Side-chain replacements in an antibody Fv against nucleoid-associated protein GXZ93_06075

The target was the nucleoid-associated protein GXZ93_06075 from Actinomycetota, or possibly one domain of it. The site comprised a helical surface of acidic and hydrophobic residues, an adjoining acidic loop, and a glycine-rich loop at the end of a strand.

Target sequence: MGFNYGDLMKQAKAMQRQLDKIREEIKGMVFEASSGGGAVKVKVDGEQVVREVKIEKEVIDSDDIEMLEDLVLVAINDAINKSKEEYKAKMSSITGGINMPGMF

Starting Fv: VH: QVQLVQSGAEVKKPGASVKVSCKGSGYTRRSLSLHWVRQAPGQRLEWIGEIRLFRLTARYNQKFKGRVTLTVDISASTAYMELSSLRSEDTAVYYCARLNADLLTLAIWGQGTLVTVSS VL: DVVMTQSPLSLPVTPGEPASISCRSSQSLVKSPGKNRLNWYLQKPGQSPQLLIYGASNRASGVPDRFSGSGSGTDFTLKISRVEAEDVGVYYCMQNVQKPWTFGQGTKVEIK

Modelled complex:
């Protein structure tokens, strides 16, 4: 017979354990990005939650608050992108480059 | 080397308008604004204004008293500077330049566009 | 407007010798302690300006280490430790602490 339900269940269970391990590893990861030459710094975790925003006074200009807002946007989006790229890379190594809906 | 490509030289009469284009990669995660700077023959560089690429709003050097308009066509990755009511002293090379979010200054410049206003 | 004053305005140099350019501003360029909004540009003959130094003392990417910037507040200096033929052109300081952003008059460096 070309398929064995017991073997398939063992493989599925092993894959699920690998996915759970990766989720825990990613959850503990921190991704950093900055803008304004380091004057705005952001930390994001592996679940894409912003954990820290630090702003140095040198980028604060009461006559140009929009610049500060834009610098914060740059740093946050960059950090989130790093988190997304790492998540994709780890999932690709398990799925052989194929996204498997419902496994996360 | 040069990532911003500007339109070609223009010859104009006093009182006319000129519109200079600046084609680049447009918005990137690290570009905040596009600036315009000019240089008259034998003179120092002069800041004209900026346009913010996230919000498409502009700020101008008051010296130009509403004669300048900055716009961006994001889909074409092209910025424009229009200068109206031209005078002979507006004869200059006009540059576009991008503000880099890390350096907080103008890091990448276009090749320049000569605008000649002859009476 | 912040007035930027360079000296000298003309600087003939012998290849291999050092060069020094001064830039003075009419107002402090300090944004916060130790942070100055002063930049240096080189405009080579027939070219657009290129960034050399930002934040008074930081070399832009690809700029040789023979270029260095120093100073704080209102007085700034660009030094070229050993001038090369490719360094000829006009050097400008620029402040970006207050709009309109303003440039110095330029210093023309040429080989004598």
């Amino acid at each position: 017979m070309g398929f064995n339900y017991g073997d398939l269940m063992k493989q599925a269970k092993a894959m699920q354990r690998q996915l759970d391990k990766i989720r825990e590893e990613i959850k503990g990861m921190v991704f950093e990005a900055s803008s304004g030459g380091g004057a705005v710094k952001v930390k994001v975790d592996g679940e894409q939650v912003v954990r820290e925003v630090k702003i140095e006074k040198e980028v604060i200009d009461s006559d140009d608050i929009e610049m500060l807002e834009d610098l914060v946007l740059v740093a946050i989006n960059d950090a989130i992108n790093k988190s997304k790229e790492e998540y994709k890379a780890k999932m690709s190594s398990i799925t052989g480059g194929i996204n498997m809906p419902g496994m996360f | 080397q040069v990532q911003l490509v500007q339109s070609g030289a223009e010859v104009k009469k006093p009182g006319a308008s000129v519109k200079v284009s600046c084609k680049g990669s447009g918005y990137t995660r690290r570009s905040l604004s596009l600036h315009w700077v000019r240089q008259a023959p034998g003179q120092r560089l002069e800041w004209i204004g900026e346009i913010r690429l996230f919000r498409l709003t502009a700020r101008y050097n008051q010296k130009f008293k509403g004669r300048v308009t900055l716009t961006v066509d994001i889909s074409a990755s092209t910025a424009y500077m229009e200068l109206s009511s031209l005078r002979s002293e507006d004869t200059a090379v006009y540059y576009c330049a991008r503000l880099n979010a890390d350096l907080l200054t103008l890091a990448i410049w276009g090749q320049g566009t000569l605008v000649t206003v002859s009476s | 407007d912040v007035v930027m004053t360079q000296s000298p305005l003309s600087l003939p140099v012998t290849p291999g010798e050092p060069a020094s350019i001064s830039c003075r501003s009419s107002q402090s360029l300090v944004k916060s302690p130790g942070k100055n909004r002063l930049n240096w540009y080189l405009q080579k003959p027939g070219q657009s300006p290129q960034l050399l130094i930002y934040g008074a003392s930081n070399r832009a990417s690809g700029v040789p280490d023979r270029f260095s910037g120093s100073g704080s507040g209102t007085d700034f200096t660009l030094k070229i430790s050993r001038v090369e033929a490719e360094d000829v052109g006009v050097y400008y300081c620029m402040q970006n602490v207050q709009k309109p952003w303003t440039f110095g008059q330029g210093t023309k460096v040429e080989i004598k």

All structures were computed, so every effect on binding is a prediction rather than a measurement. Numbering is sequential along each chain, not by an antibody scheme. Binder residues are marked heavy or light, and unmarked residues belong to the target. Each round modified the incumbent, the best design up to that point.

1. Heavy p.Arg59His replaced a CDR-H2 arginine that formed a salt bridge with Asp64. The variant was predicted to bind about as tightly as the starting design, which remained the incumbent. Histidine only grazed Glu66, suggesting that the lost bridge had contributed little.

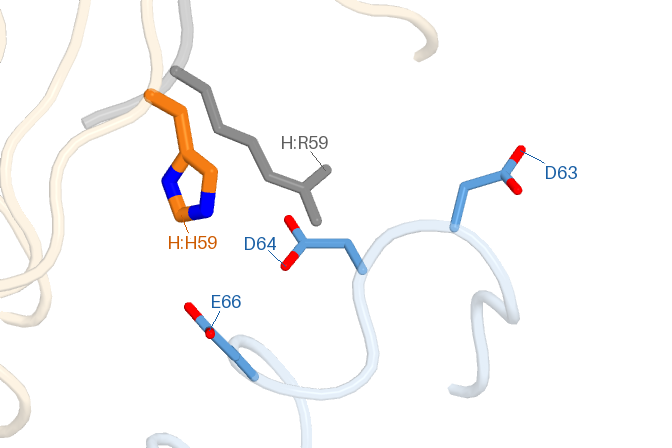
Heavy p.Arg59His near target Asp63, Asp64 and Glu66, with the old side chain gray, the new one orange and target residues blue. These views use one predicted model apiece and draw its polar contacts as dashes; some don't hold up in repeat predictions, and the text doesn't count them.

2. Heavy p.Arg59Lys exchanged the same partner of Asp64 for another cation. Predicted binding paralleled that of the incumbent, which was retained. Lysine made no persistent target contact, again implying a dispensable bridge.

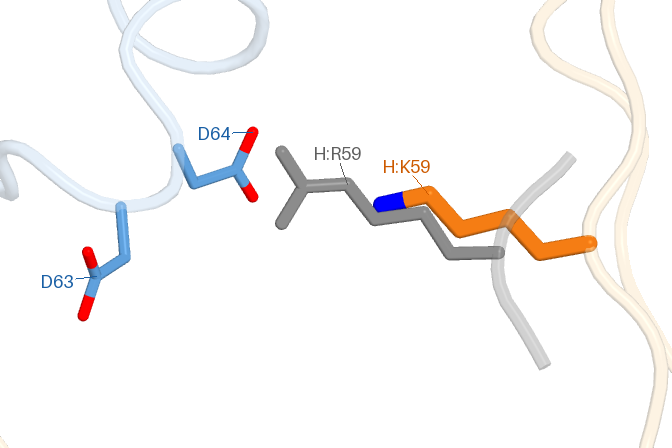
Heavy p.Arg59Lys near target Asp63 and Asp64.

3. Heavy p.Leu32Pro replaced a CDR-H1 leucine lying against Met67, Asp70, Leu71 and Val74. Its predicted affinity exceeded the incumbent's, and it was carried forward. Proline touched only Asp70 and Val74. Heavy Arg52 gained packing with Glu66 and a bridge to Glu69, while heavy Arg55 lost its bridge to Asp70. The smaller, rigid ring may have steadied the loop or let CDR-H2 settle better on the helix.

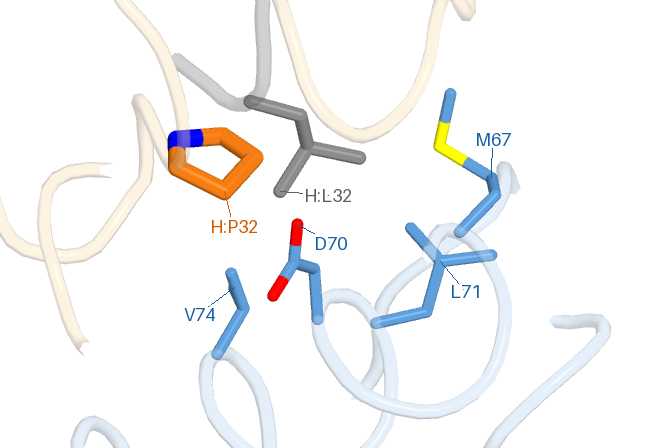
Heavy p.Leu32Pro with target Met67, Asp70, Leu71 and Val74.

4. Light p.Pro33Asn changed a CDR-L1 proline that had no stable target contact. The variant was expected to bind about as well as the incumbent and was not kept. Asparagine hydrogen-bonded to the Glu58 backbone and rested against Asp61. Contacts also formed elsewhere, but heavy Arg52 lost its Glu69 bridge, so gains and losses may have balanced.

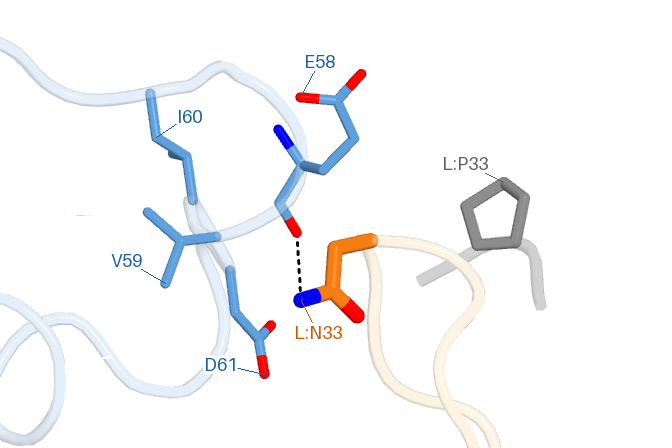
Light p.Pro33Asn with target Glu58 to Asp61, the old binder overlaid on the new pose.

5. Heavy p.Asn100Asp + light p.Lys31Arg altered a CDR-H3 asparagine with no lasting contact and a CDR-L1 lysine bridged to Asp61. Introducing both left modelled binding steady, and the incumbent stood. The aspartate found no partner, whereas the arginine paired with Asp61 and Asp63. The extra bridge may have been worth little, or been offset by adding negative charge near an acidic target.

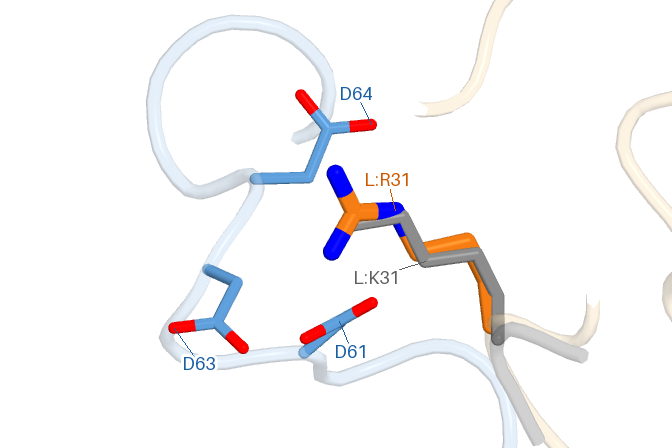
Light p.Lys31Arg with target Asp61, Asp63 and Asp64.

6. Heavy p.Leu104Ile + light p.Lys35Gly changed a CDR-H3 leucine resting on Leu71 and a CDR-L1 lysine without a regular partner. The binder was now predicted to engage far less readily than the incumbent, and the pair was dropped. No reliable arrangement of the complex emerged. Branching close to the backbone could have spoiled the fit at Leu71, or glycine could have loosened CDR-L1, but the effects were not separable.

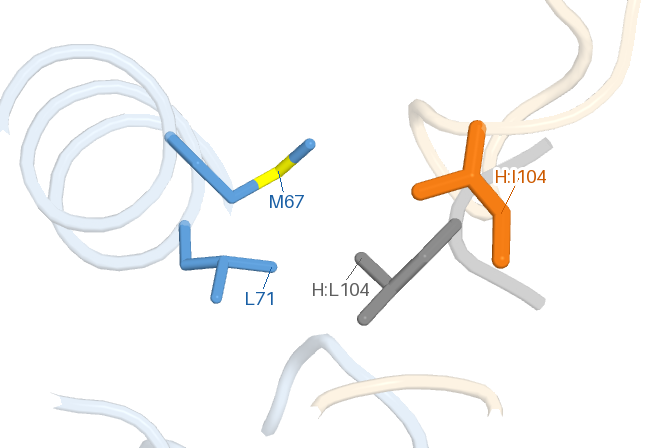
Heavy p.Leu104Ile with target Met67 and Leu71.

7. Heavy p.Asp102Glu + light p.Arg37Lys lengthened a CDR-H3 aspartate hydrogen-bonded to the Gly36 and Gly37 backbone, and replaced a CDR-L1 arginine that brushed Asp64. The variant was predicted to bind less tightly than the incumbent and was set aside. Glutamate bonded to the backbone of Ser35 and Gly37, and lysine had no consistent contact. Heavy Pro32 traded Val74 for Met67, and heavy Arg52 traded Glu66 for Asp64. The longer acid may have displaced the interface, although neither replacement was tested alone.

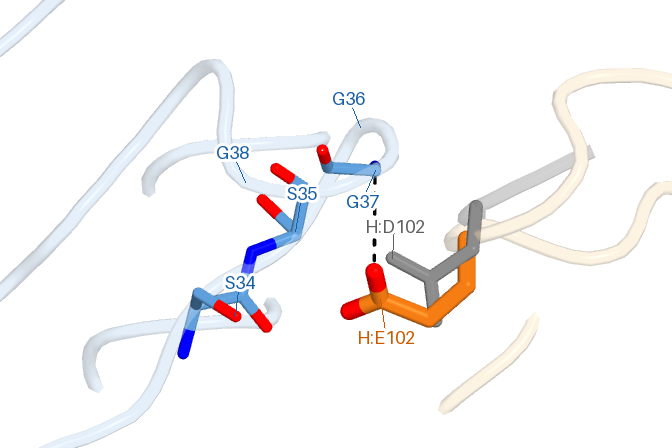
Heavy p.Asp102Glu with target Ser34 to Gly38.

8. Heavy p.Ser31Pro + light p.Pro33Asn changed residues in CDR-H1 and CDR-L1, neither in sustained contact with the target. In predicted binding the variant outperformed the incumbent, and both replacements were carried forward. The asparagine bonded to the Glu58 backbone, while the new proline had no steady partner. The pose shifted: heavy Arg29 left Asn77 and Asn81 for Val74 and Asp78, and took over the Ser34 backbone bond from heavy Arg30. Since the asparagine alone had been neutral in round 4, the proline probably helped by shaping CDR-H1, alone or in concert with it.

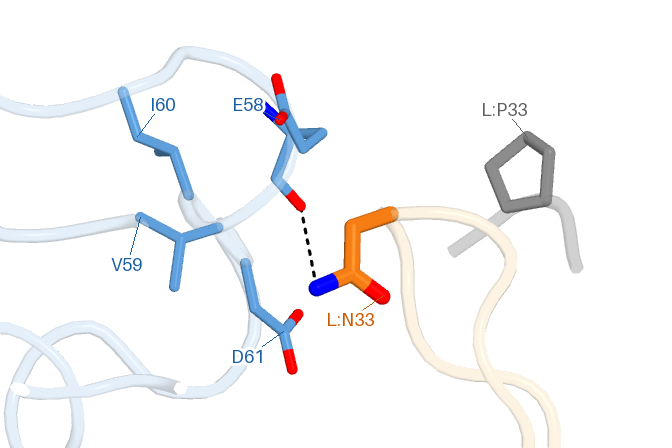
Light p.Pro33Asn with target Glu58 to Asp61, the old binder superposed on the new pose.

9. Heavy p.Arg59Tyr replaced an arginine that by then bridged to Glu66. Its computed affinity roughly equalled that of the incumbent, which stayed. Tyrosine hydrogen-bonded to Glu66, suggesting that a neutral donor could stand in for the charge.

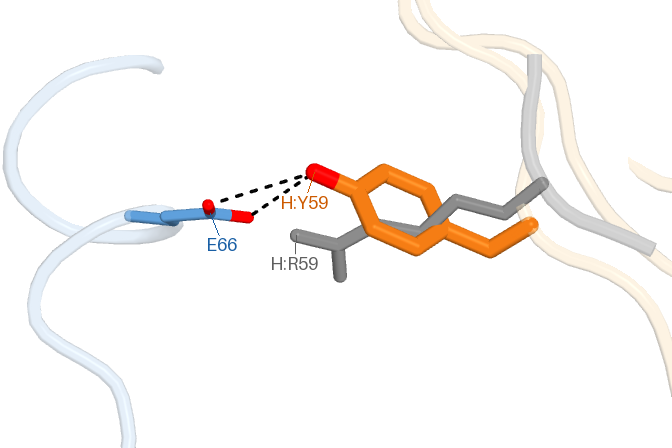
Heavy p.Arg59Tyr with target Glu66.

10. Heavy p.Arg29Ile replaced the CDR-H1 arginine that bonded to the Ser34 backbone and lay across Val74 and Asp78. The variant was expected to bind less tightly than the incumbent and was discarded. Isoleucine kept only the Asp78 contact, probably because it lacked both the reach and a side-chain hydrogen-bond donor.

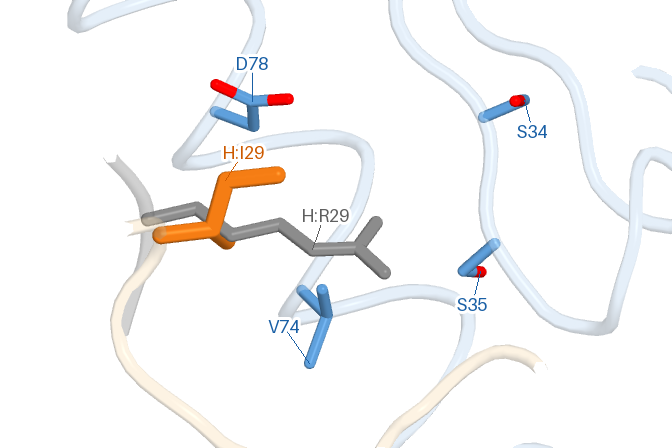
Heavy p.Arg29Ile with target Ser34, Ser35, Val74 and Asp78.

11. Light p.Ser32Arg enlarged a CDR-L1 serine hydrogen-bonded to Asp61 and Ser62. With this replacement, predicted binding held steady, and the incumbent was unchanged. Arginine kept a bond to Ser62 but formed no salt bridge, which may explain why its charge brought no benefit beside the acidic loop.

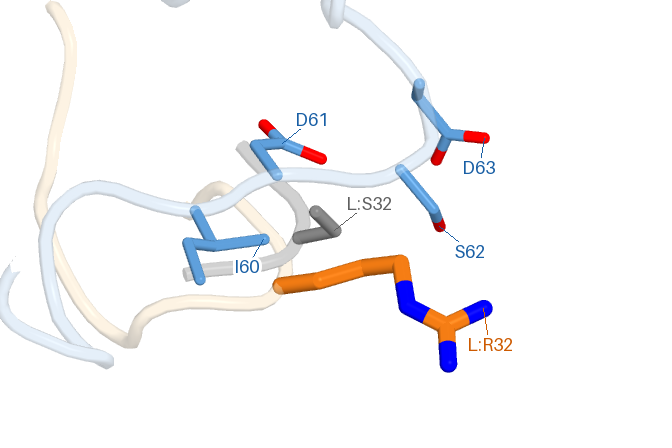
Light p.Ser32Arg with target Ile60 to Asp63.

12. Heavy p.Arg59Lys recurred, this time with the arginine paired to Glu66. The binder was modelled as engaging much as before, so the incumbent remained. Lysine preserved the salt bridge, consistent with a tolerant position.

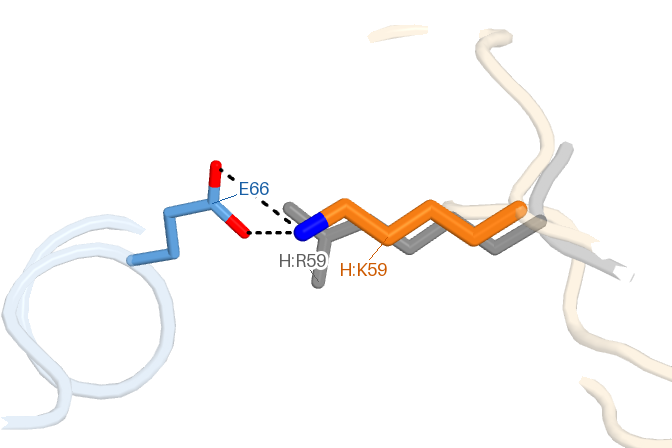
Heavy p.Arg59Lys with target Glu66.

13. Heavy p.Arg29Leu replaced the arginine contacting Ser34, Val74 and Asp78. The variant was predicted to bind less tightly than the incumbent and was not retained. Leucine touched only Asp78, and heavy Arg55 lost a bridge to Asp70. As with isoleucine, a shorter hydrocarbon apparently could not substitute for a long side chain with a polar tip.

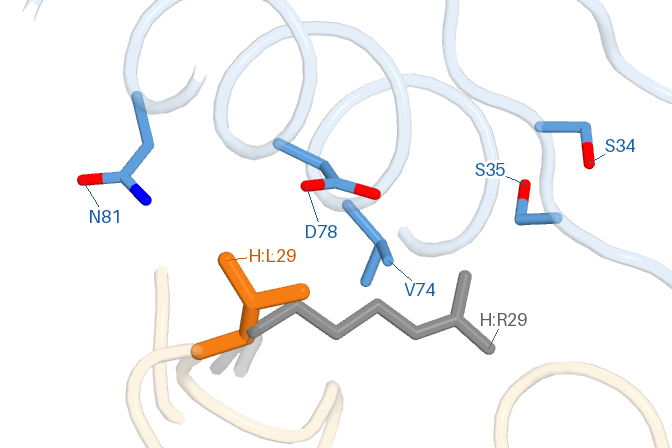
Heavy p.Arg29Leu with target Ser34, Val74, Asp78 and Asn81.

14. Heavy p.Asp102Ile put a hydrophobic residue in place of the aspartate bonded to the Gly36 and Gly37 backbone. In predicted binding it underperformed the incumbent by a wide margin and was rejected. The complex could not be modelled with confidence. Isoleucine cannot accept hydrogen bonds through its side chain, so an anchor on the glycine loop was plausibly lost.

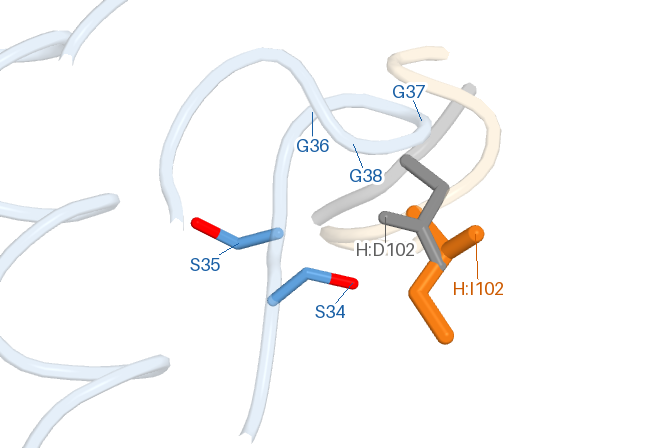
Heavy p.Asp102Ile with target Ser34 to Gly38.

15. Heavy p.Leu53Lys added a positive charge at a CDR-H2 position with no stable target contact. Its predicted affinity about matched that of the incumbent, which was kept. Lysine also found no partner, suggesting that unpaired charge offered little here.

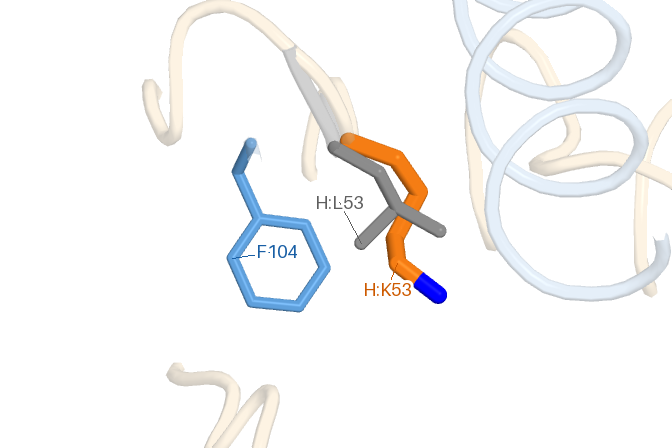
Heavy p.Leu53Lys with target Phe104.

16. Light p.Lys31Ala shortened the lysine that lay against Asp61 and formed a salt bridge with it. The variant was expected to bind more tightly than the incumbent and succeeded it. Alanine scarcely reached Asp61, but light Asn33 gained packing with Ile60. Heavy Arg52 gained a bridge to Glu69 as heavy Arg55 lost one to Asp70. Given that arginine had brought no gain within the pair of round 5, reduced bulk may have let CDR-L1 seat better.

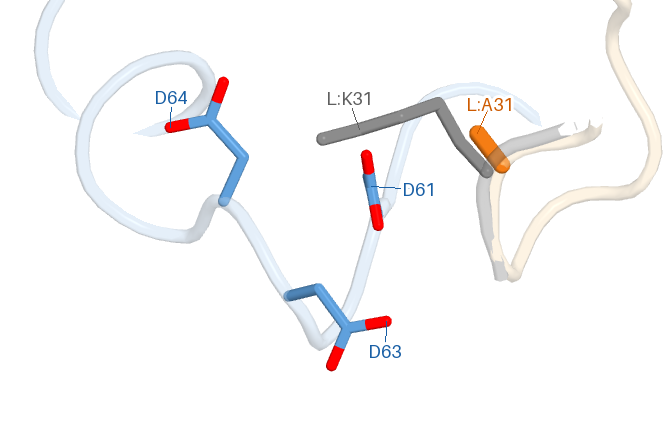
Light p.Lys31Ala with target Asp61, Asp63 and Asp64.

The best design overall carried heavy p.Ser31Pro + heavy p.Leu32Pro + light p.Lys31Ala + light p.Pro33Asn. Its predicted binding was far better than that of the start, with moderate confidence in the modelled interface.

Final Fv: VH: QVQLVQSGAEVKKPGASVKVSCKGSGYTRRPPSLHWVRQAPGQRLEWIGEIRLFRLTARYNQKFKGRVTLTVDISASTAYMELSSLRSEDTAVYYCARLNADLLTLAIWGQGTLVTVSS VL: DVVMTQSPLSLPVTPGEPASISCRSSQSLVASNGKNRLNWYLQKPGQSPQLLIYGASNRASGVPDRFSGSGSGTDFTLKISRVEAEDVGVYYCMQNVQKPWTFGQGTKVEIK

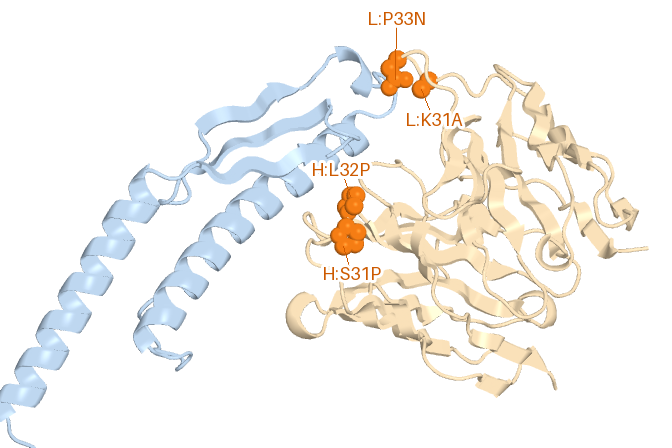
The final complex, with the target pale blue, the binder pale orange and side chains differing from the start as orange spheres.

Against this target, the predictions favored hydrogen bonds to exposed backbone: aspartate at heavy 102 for Gly36 and Gly37, and arginine at heavy 29 for Ser34. Nonpolar heavy Pro32, Phe54, Leu99, Ala101 and Leu104 covered target Met67, Leu71, Leu73 and Val74, while heavy Arg52 and heavy Arg55 met the helix's acids, although most of these positions went unvaried. The models also favored prolines at heavy 31 and 32 and a small residue at light 31, accompanied by asparagine at light 33. Heavy 53, heavy 59 and light 32 tolerated the replacements tried, and extra positive charge brought no predicted gain. The predictions argued against aliphatic residues at heavy 29 or 102 and, less certainly because they came in pairs, against heavy Glu102 with light Lys37 or heavy Ile104 with light Gly35.